The target is YbgC, an acyl-CoA thioester hydrolase from Gammaproteobacteria. The site lies across the side of a β-sheet and the neighbouring loops and helices, offering a mix of charged, polar and hydrophobic side chains. The binder is a nanobody of 114 residues.

Target sequence: MPESLAEFRLPIRVYVEDTDAGGIVFYANYLKYMERARTELMRSLGFDKPALFDDMQFVVSQVSLKYHSPAILDDQISVTAVLSKASRVTFEMTQHVFRGDELLVEGWVKVACINSTSKRPQGMPKPMFNALTENFNQQA

Starting nanobody: QVQLVESGGGLVQAEGSLRLSCLVSGDIFDDYPLGWYRQAPGKQREFVARISSFGFPAYADSVRGRFTISKDNSKKTLYLQMGSLQPEDTAVYYCRLYSKRGYWGQGTQVTVSS

The two are predicted to dock like this:
Amino acid sequence: MPESLAEFRLPIRVYVEDTDAGGIVFYANYLKYMERARTELMRSLGFDKPALFDDMQFVVSQVSLKYHSPAILDDQISVTAVLSKASRVTFEMTQHVFRGDELLVEGWVKVACINSTSKRPQGMPKPMFNALTENFNQQA
Amino acid sequence: QVQLVESGGGLVQAEGSLRLSCLVSGDIFDDYPLGWYRQAPGKQREFVARISSFGFPAYADSVRGRFTISKDNSKKTLYLQMGSLQPEDTAVYYCRLYSKRGYWGQGTQVTVSS
């Protein structure tokens, strides 16, 4: 495991189901890769069901992607997830897709925290918020 | 062609500050993330900081809270403001542009004395 990397990364193999007829990943599937990376980041912080913790749900409210080069069938890619901004009820992440050292896709995502039942804004539990923001607060 | 030229390295005492610069020639400065890496003697090159093309920074755990990455698009220049420097920060610092080819600078030496 590379100890020099400070950002969370999720390794992904590109399978046929992710690609079009030419073997290139369909552009919308990068959103799925990025969602998996955010899910596994929360798991690594101790939150196995981040979308449903304490009757809370994470909902993506905005996303922006920049496509530099495509991933292709059988590529081994890595997807990052790095906190860019946070409050108790929203957070923003920068996410990149790499093939080795090559940047393929850049992403930014804004996630809202809502109550699963009422659908109204709901703050993250303090332990979750503290775990997510621990390293971010040191930059301020 | 694209060239990256670092400057601003030098000798500094522990707890001191230093600002590195990286001038990027070519028209692709705004299109890709830019970053800083460092390599201490006998060690592998390690990630220090990156700024996305959307302007958001990411930092290695070892430098978070002490270093600040920024850029000036009009000057085509990437910066690393280094504070609270420690002897462990001694390394050659390289800037990188994250295009498909992956351009690197030649490096600038930072030495932190105890």

Residues are numbered sequentially along each chain, not by an antibody scheme. Every structure and outcome here is computed rather than measured, so real binding may differ.

## Mutant 1: K100H

Q: Binder K100, in CDR3, only grazes target S69 and E102. Would K100H make the binder better?

A: Probably not; it looks worse. The mutant has no reliably predicted binding position, and such light contacts do not explain why. The starting design remains the running best.

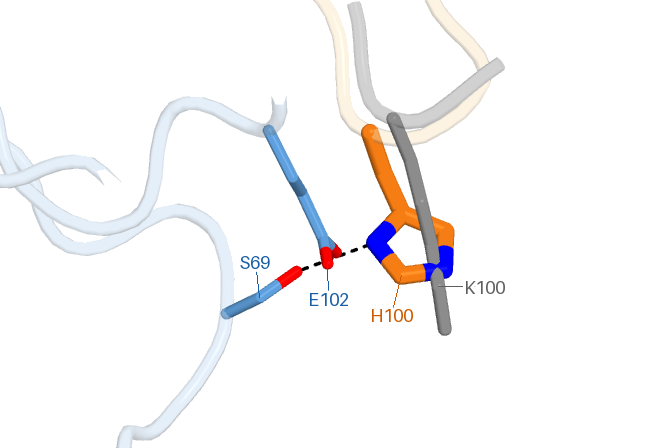
K100H near target S69 and E102, with the old side chain gray, the new one orange and target residues blue. Here and below, any dashes link polar atoms that lie close in one sampled model; only those that persist from model to model count as bonds in the text.

## Mutant 2: I28Y, F54R, K100Y

Q: Binder I28, in CDR1, has no lasting contact, and K100 is peripheral. F54, in CDR2, rests against target S64, K66, E106, G107 and W108. Suppose I28Y, F54R and K100Y are introduced. What happens to binding?

A: It would probably weaken greatly. The placement becomes uncertain, and the mutant is dropped. Losing the ring's broad packing may contribute, but no substitution is tested alone.

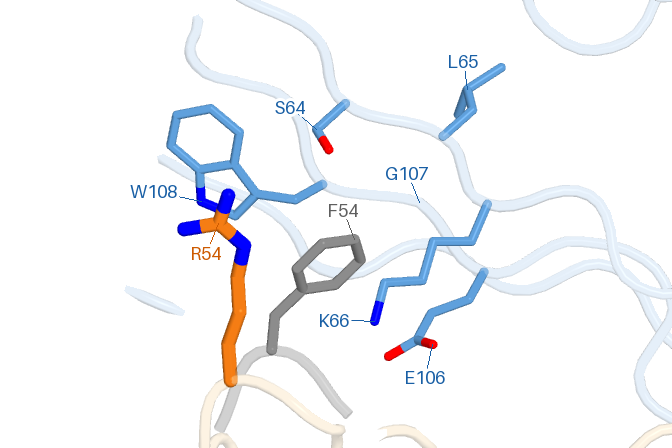
F54R among target S64, K66, E106 and W108.

## Mutant 3: R50I, F56I, Y98T

Q: Binder R50, in CDR2, forms a salt bridge with target E7 and a hydrogen bond to H96, close to the like-charged R9. Binder F56 lies against target S84 and W108, and binder Y98 against target F98 and L103. I'm curious: do R50I, F56I and Y98T leave the target bound more firmly than the running best does?

A: No, less firmly, by prediction. No clear binding arrangement emerges. Removing a charge and two aromatic rings plausibly costs both pairing and packing, in unknown shares. None is kept.

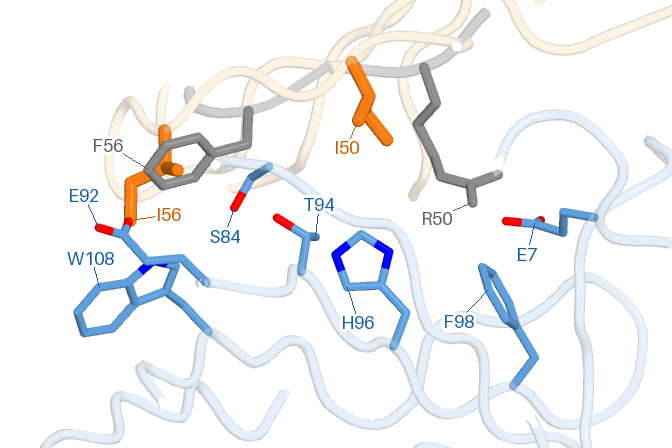
F56I and R50I, with target E7, S84, H96 and W108.

## Mutant 4: D30N, S53K, F54S

Q: Binder D30 brushes target K66, binder S53 hydrogen-bonds to target K66 and E106, and binder F54 reaches target W108 and its neighbours. True or false: with D30N, S53K and F54S, the binder no longer binds as well as the running best.

A: True; it is predicted to bind far less well. Its position is unresolved, and we discard it. A lysine beside target K66 may be repelled, and serine offers little packing, though neither effect is isolated.

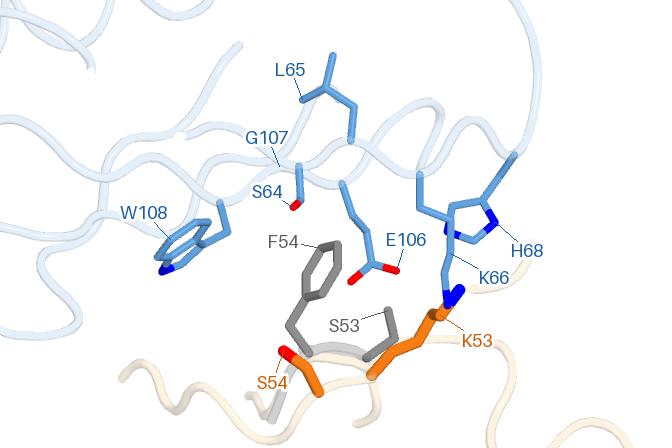
F54S and S53K overlaid on the earlier design's pose, near target K66, E106 and W108.

## Mutant 5: I28Y, A58L, K100Y

Q: Binder A58, in CDR2, touches target V82, while I28 and K100 make little or no contact. Would I28Y, A58L and K100Y make the binder better?

A: Probably yes, and by a lot. L58 reaches target A6 and E7 as well as V82. Y28 stays clear of the target, Y100 remains marginal, and binder R64 loses contact with target N135. Leucine filling space that alanine leaves empty is the likeliest reason, although the tyrosines may contribute. All three substitutions enter the running best.

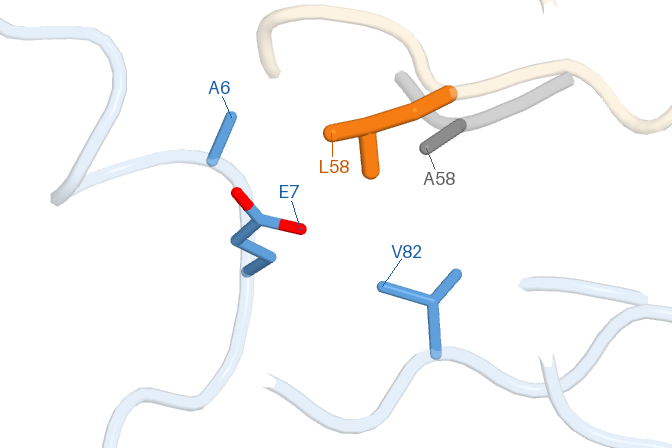
A58L beside target A6, E7 and V82.

## Mutant 6: R96F

Q: Binder R96, in CDR3, hydrogen-bonds to the backbone of target D101. Suppose we introduce R96F. What happens to binding?

A: It would probably weaken. F96 finds no lasting partner, presumably because its side chain cannot donate that hydrogen bond. Binder D31 gains a backbone hydrogen bond with target H68, apparently too little to compensate. R96 stays.

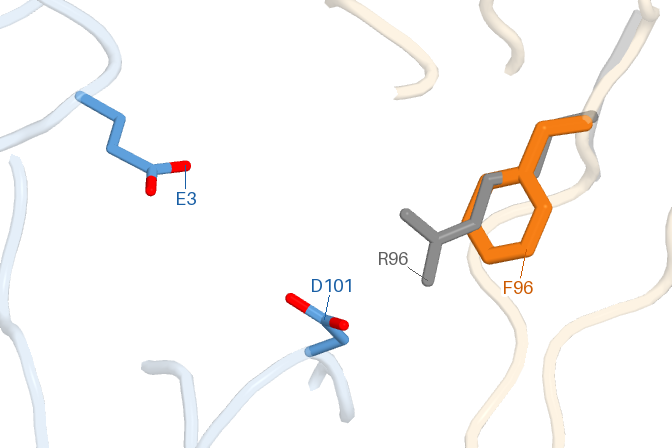
R96F with target E3 and D101.

## Mutant 7: D31Y, F56L

Q: Binder D31, in CDR1, skims target K66, H68 and E106, and binder F56 leans on target S84 and W108. Do D31Y and F56L leave the target held more firmly?

A: No, much less firmly, as modelled. The complex has no dependable arrangement. Tyrosine may crowd the edge of the site, or leucine may pack less well than the ring; we cannot tell which. Both are set aside.

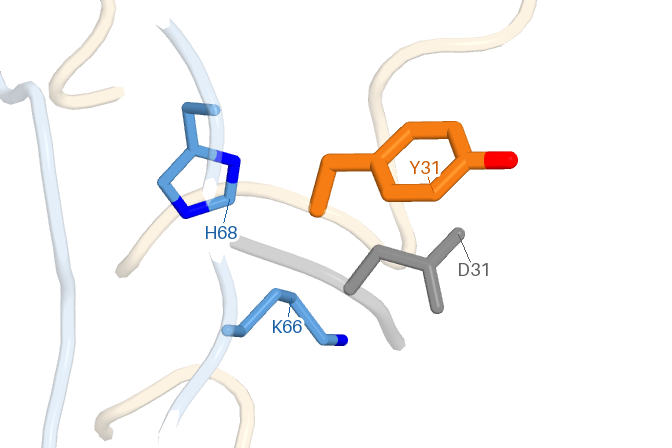
D31Y near target K66 and H68.

## Mutant 8: Y32S, R96Q

Q: Binder Y32, in CDR1, lies against target H68, and binder R96 bonds to the backbone of target D101. True or false: with Y32S and R96Q, the binder no longer matches the running best.

A: True; it is expected to bind less well. S32 scarcely reaches target H68 and Q96 makes no consistent contact, although binder D31 gains a salt bridge with target K66. Both new side chains may be too short for their predecessors' jobs. Neither is kept.

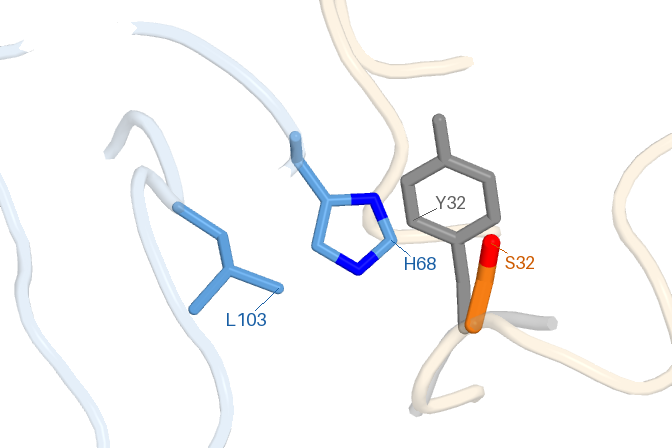
Y32S with target H68 and L103.

## Mutant 9: F54R, Y59M

Q: Binder F54 still covers target S64, K66, E106, G107 and W108, and binder Y59, in CDR2, touches target Q139. Would F54R and Y59M make the binder better?

A: Probably, yes. R54 keeps only the contact with target W108, which binder F56 gives up. M59 forms a backbone hydrogen bond with target S4, binder D61 packs against target L5 and bonds to its backbone, and binder D31 pairs with target K66.

Arginine can lie favorably against a tryptophan ring, but the credit cannot be divided. F54R also appears in mutant 2, so its effect may depend on its company, here including L58 and M59. Both substitutions join the running best.

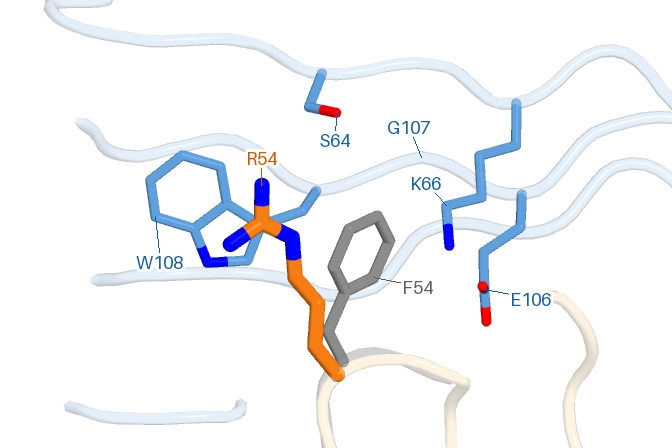
F54R with target S64, K66, E106 and W108.

## Mutant 10: L58F

Q: Binder L58 now nestles against target S4, A6, E7 and V82. Suppose L58F is introduced. What happens to binding?

A: It would probably weaken sharply. The prediction no longer settles on a placement. A space that suits leucine may be too tight for a rigid ring, and L58 stays.

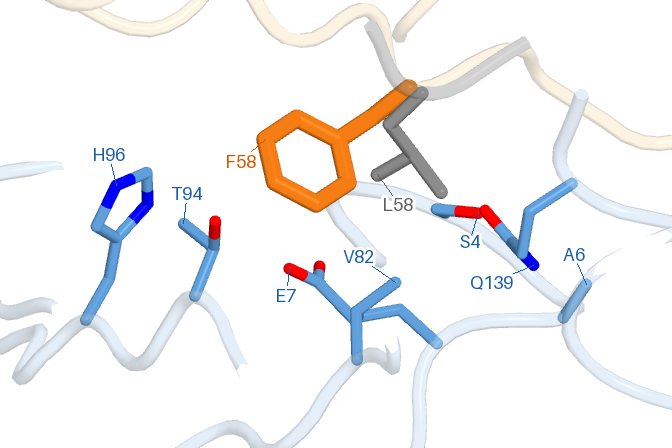
L58F among target S4, A6, E7 and V82.

## Mutant 11: S99Q

Q: Binder S99, in CDR3, has no regular partner on the target. I wonder, does S99Q leave the target bound more firmly?

A: Yes, more firmly, by prediction. Q99 has no regular partner either. Elsewhere, hydrogen bonds form from binder Y37 to target E3, from binder E46 to the backbone of target M1, and between binder D31 and target H68. The D31 salt bridge and the hydrogen bonds to target S4 and L5 disappear. The effect seems indirect, perhaps through the shape of CDR3. S99Q joins the running best.

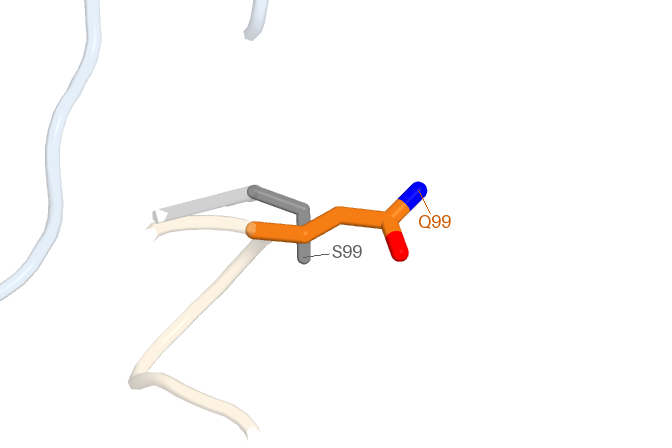
S99Q, with no target residue close enough to be drawn.

## Mutant 12: P33N, R50P, F56I

Q: Binder P33, in CDR1, sits against target H96, L103 and E106. Binder R50 now pairs with target E3 and E7 and bonds to H96, while binder F56 touches target S84. True or false: with P33N, R50P and F56I, the binder no longer binds as well.

A: True; predicted binding is far poorer. No trustworthy placement remains. Proline at 50 removes the salt bridges and may distort its strand, though the other substitutions could also hurt. The running best stands.

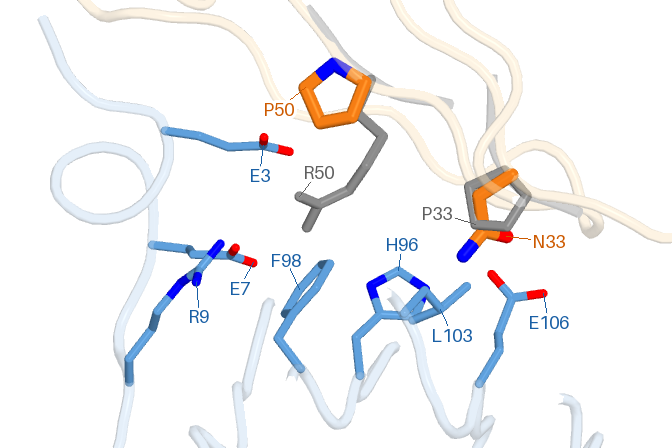
R50P and P33N overlaid on the earlier design's pose, near target E3, E7, H96 and L103.

## Mutant 13: L58I

Q: Binder L58 contacts target A6, E7 and V82. Would L58I make the binder better?

A: Probably not; it looks far worse. I58 keeps target E7 and V82 but loses A6, and the hydrogen bonds gained with S99Q vanish. New contacts, binder D31 with target K66 and binder R50 with target F98, do not make up for this. Isoleucine matches leucine in size but branches nearer the backbone, so shape probably matters. We keep L58.

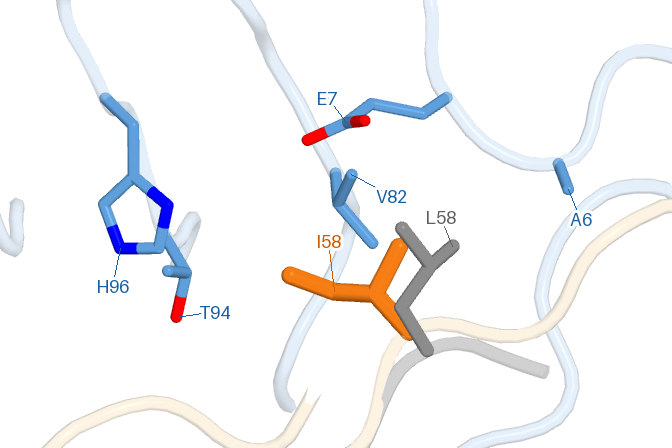
L58I beside target A6, E7 and V82.

## Mutant 14: D30E, Y100N

Q: Binder D30 just reaches target K66, and binder Y100 brushes target E102 and L103. Suppose D30E and Y100N are introduced. What happens to binding?

A: Probably little change at all. E30 and N100 keep the same faint contacts, and binder D31 regains its salt bridge with target K66. This suggests that the ring at 100 is dispensable here. The running best is unchanged.

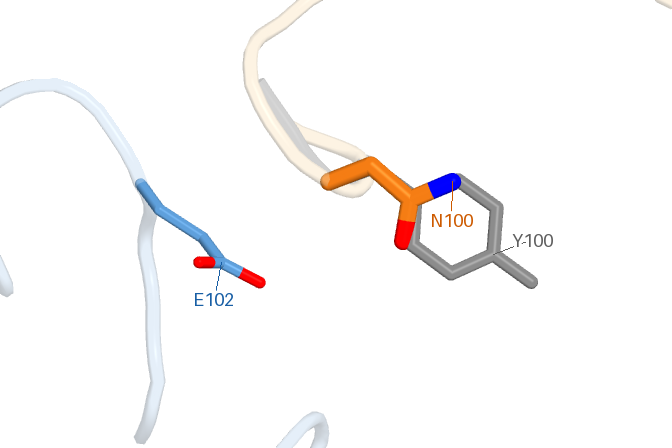
Y100N near target E102.

## Mutant 15: R50Q

Q: Binder R50 pairs with target E3 and E7 and bonds to H96, with target R9 close by. Does R50Q leave the target bound more firmly?

A: No, far less firmly, as computed. The binding position becomes uncertain. Glutamine can hydrogen-bond but is shorter and neutral, so losing the salt bridges probably outweighs any relief from target R9. R50 stays.

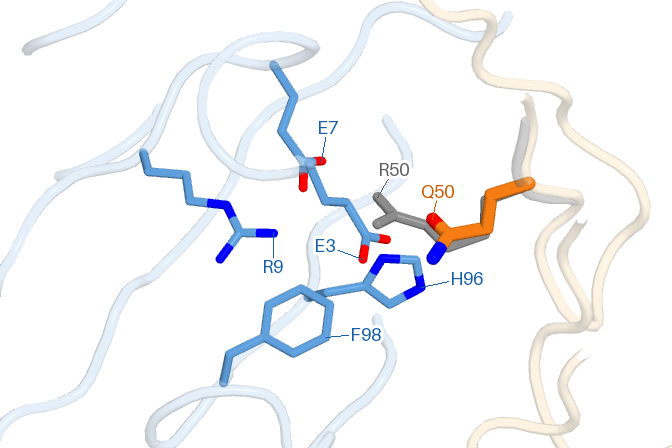
R50Q overlaid on the earlier design's pose, near target E3, E7, R9 and H96.

## What the target wants

The best design overall is mutant 11, carrying I28Y, F54R, A58L, Y59M, S99Q and K100Y. It has a confidently modelled interface and is predicted to bind far better than the starting nanobody.

Final nanobody: QVQLVESGGGLVQAEGSLRLSCLVSGDYFDDYPLGWYRQAPGKQREFVARISSRGFPLMADSVRGRFTISKDNSKKTLYLQMGSLQPEDTAVYYCRLYQYRGYWGQGTQVTVSS

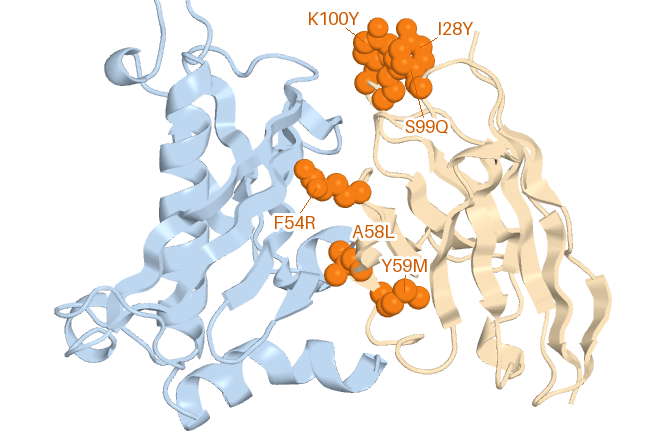
The final complex, with the target pale blue, the binder pale orange and side chains that differ from the start as orange spheres.

The predictions most clearly favor arginine at binder position 50, facing target E3 and E7, and leucine at 58, against target A6, E7 and V82. They also favor arginine at 96, which in the final design reaches target E3 and the D101 backbone. Binder framework residues Y37, E46 and F47 hold the target's N-terminus, and glutamine at 99 seems to help indirectly.

Evidence from combined substitutions is weaker, but supports keeping binder Y32 against target H68, P33 and Y98 against target L103, a small polar S53 beside target K66 and E106, and an aromatic F56 by target S84. Binder R54, against target W108, is favored in the company of L58 and M59, while positions 30 and 100 allow some variation. Above all, the predictions argue against removing the positive charge at 50 or 96, or replacing the leucine at 58 with a bulky ring or a β-branched side chain.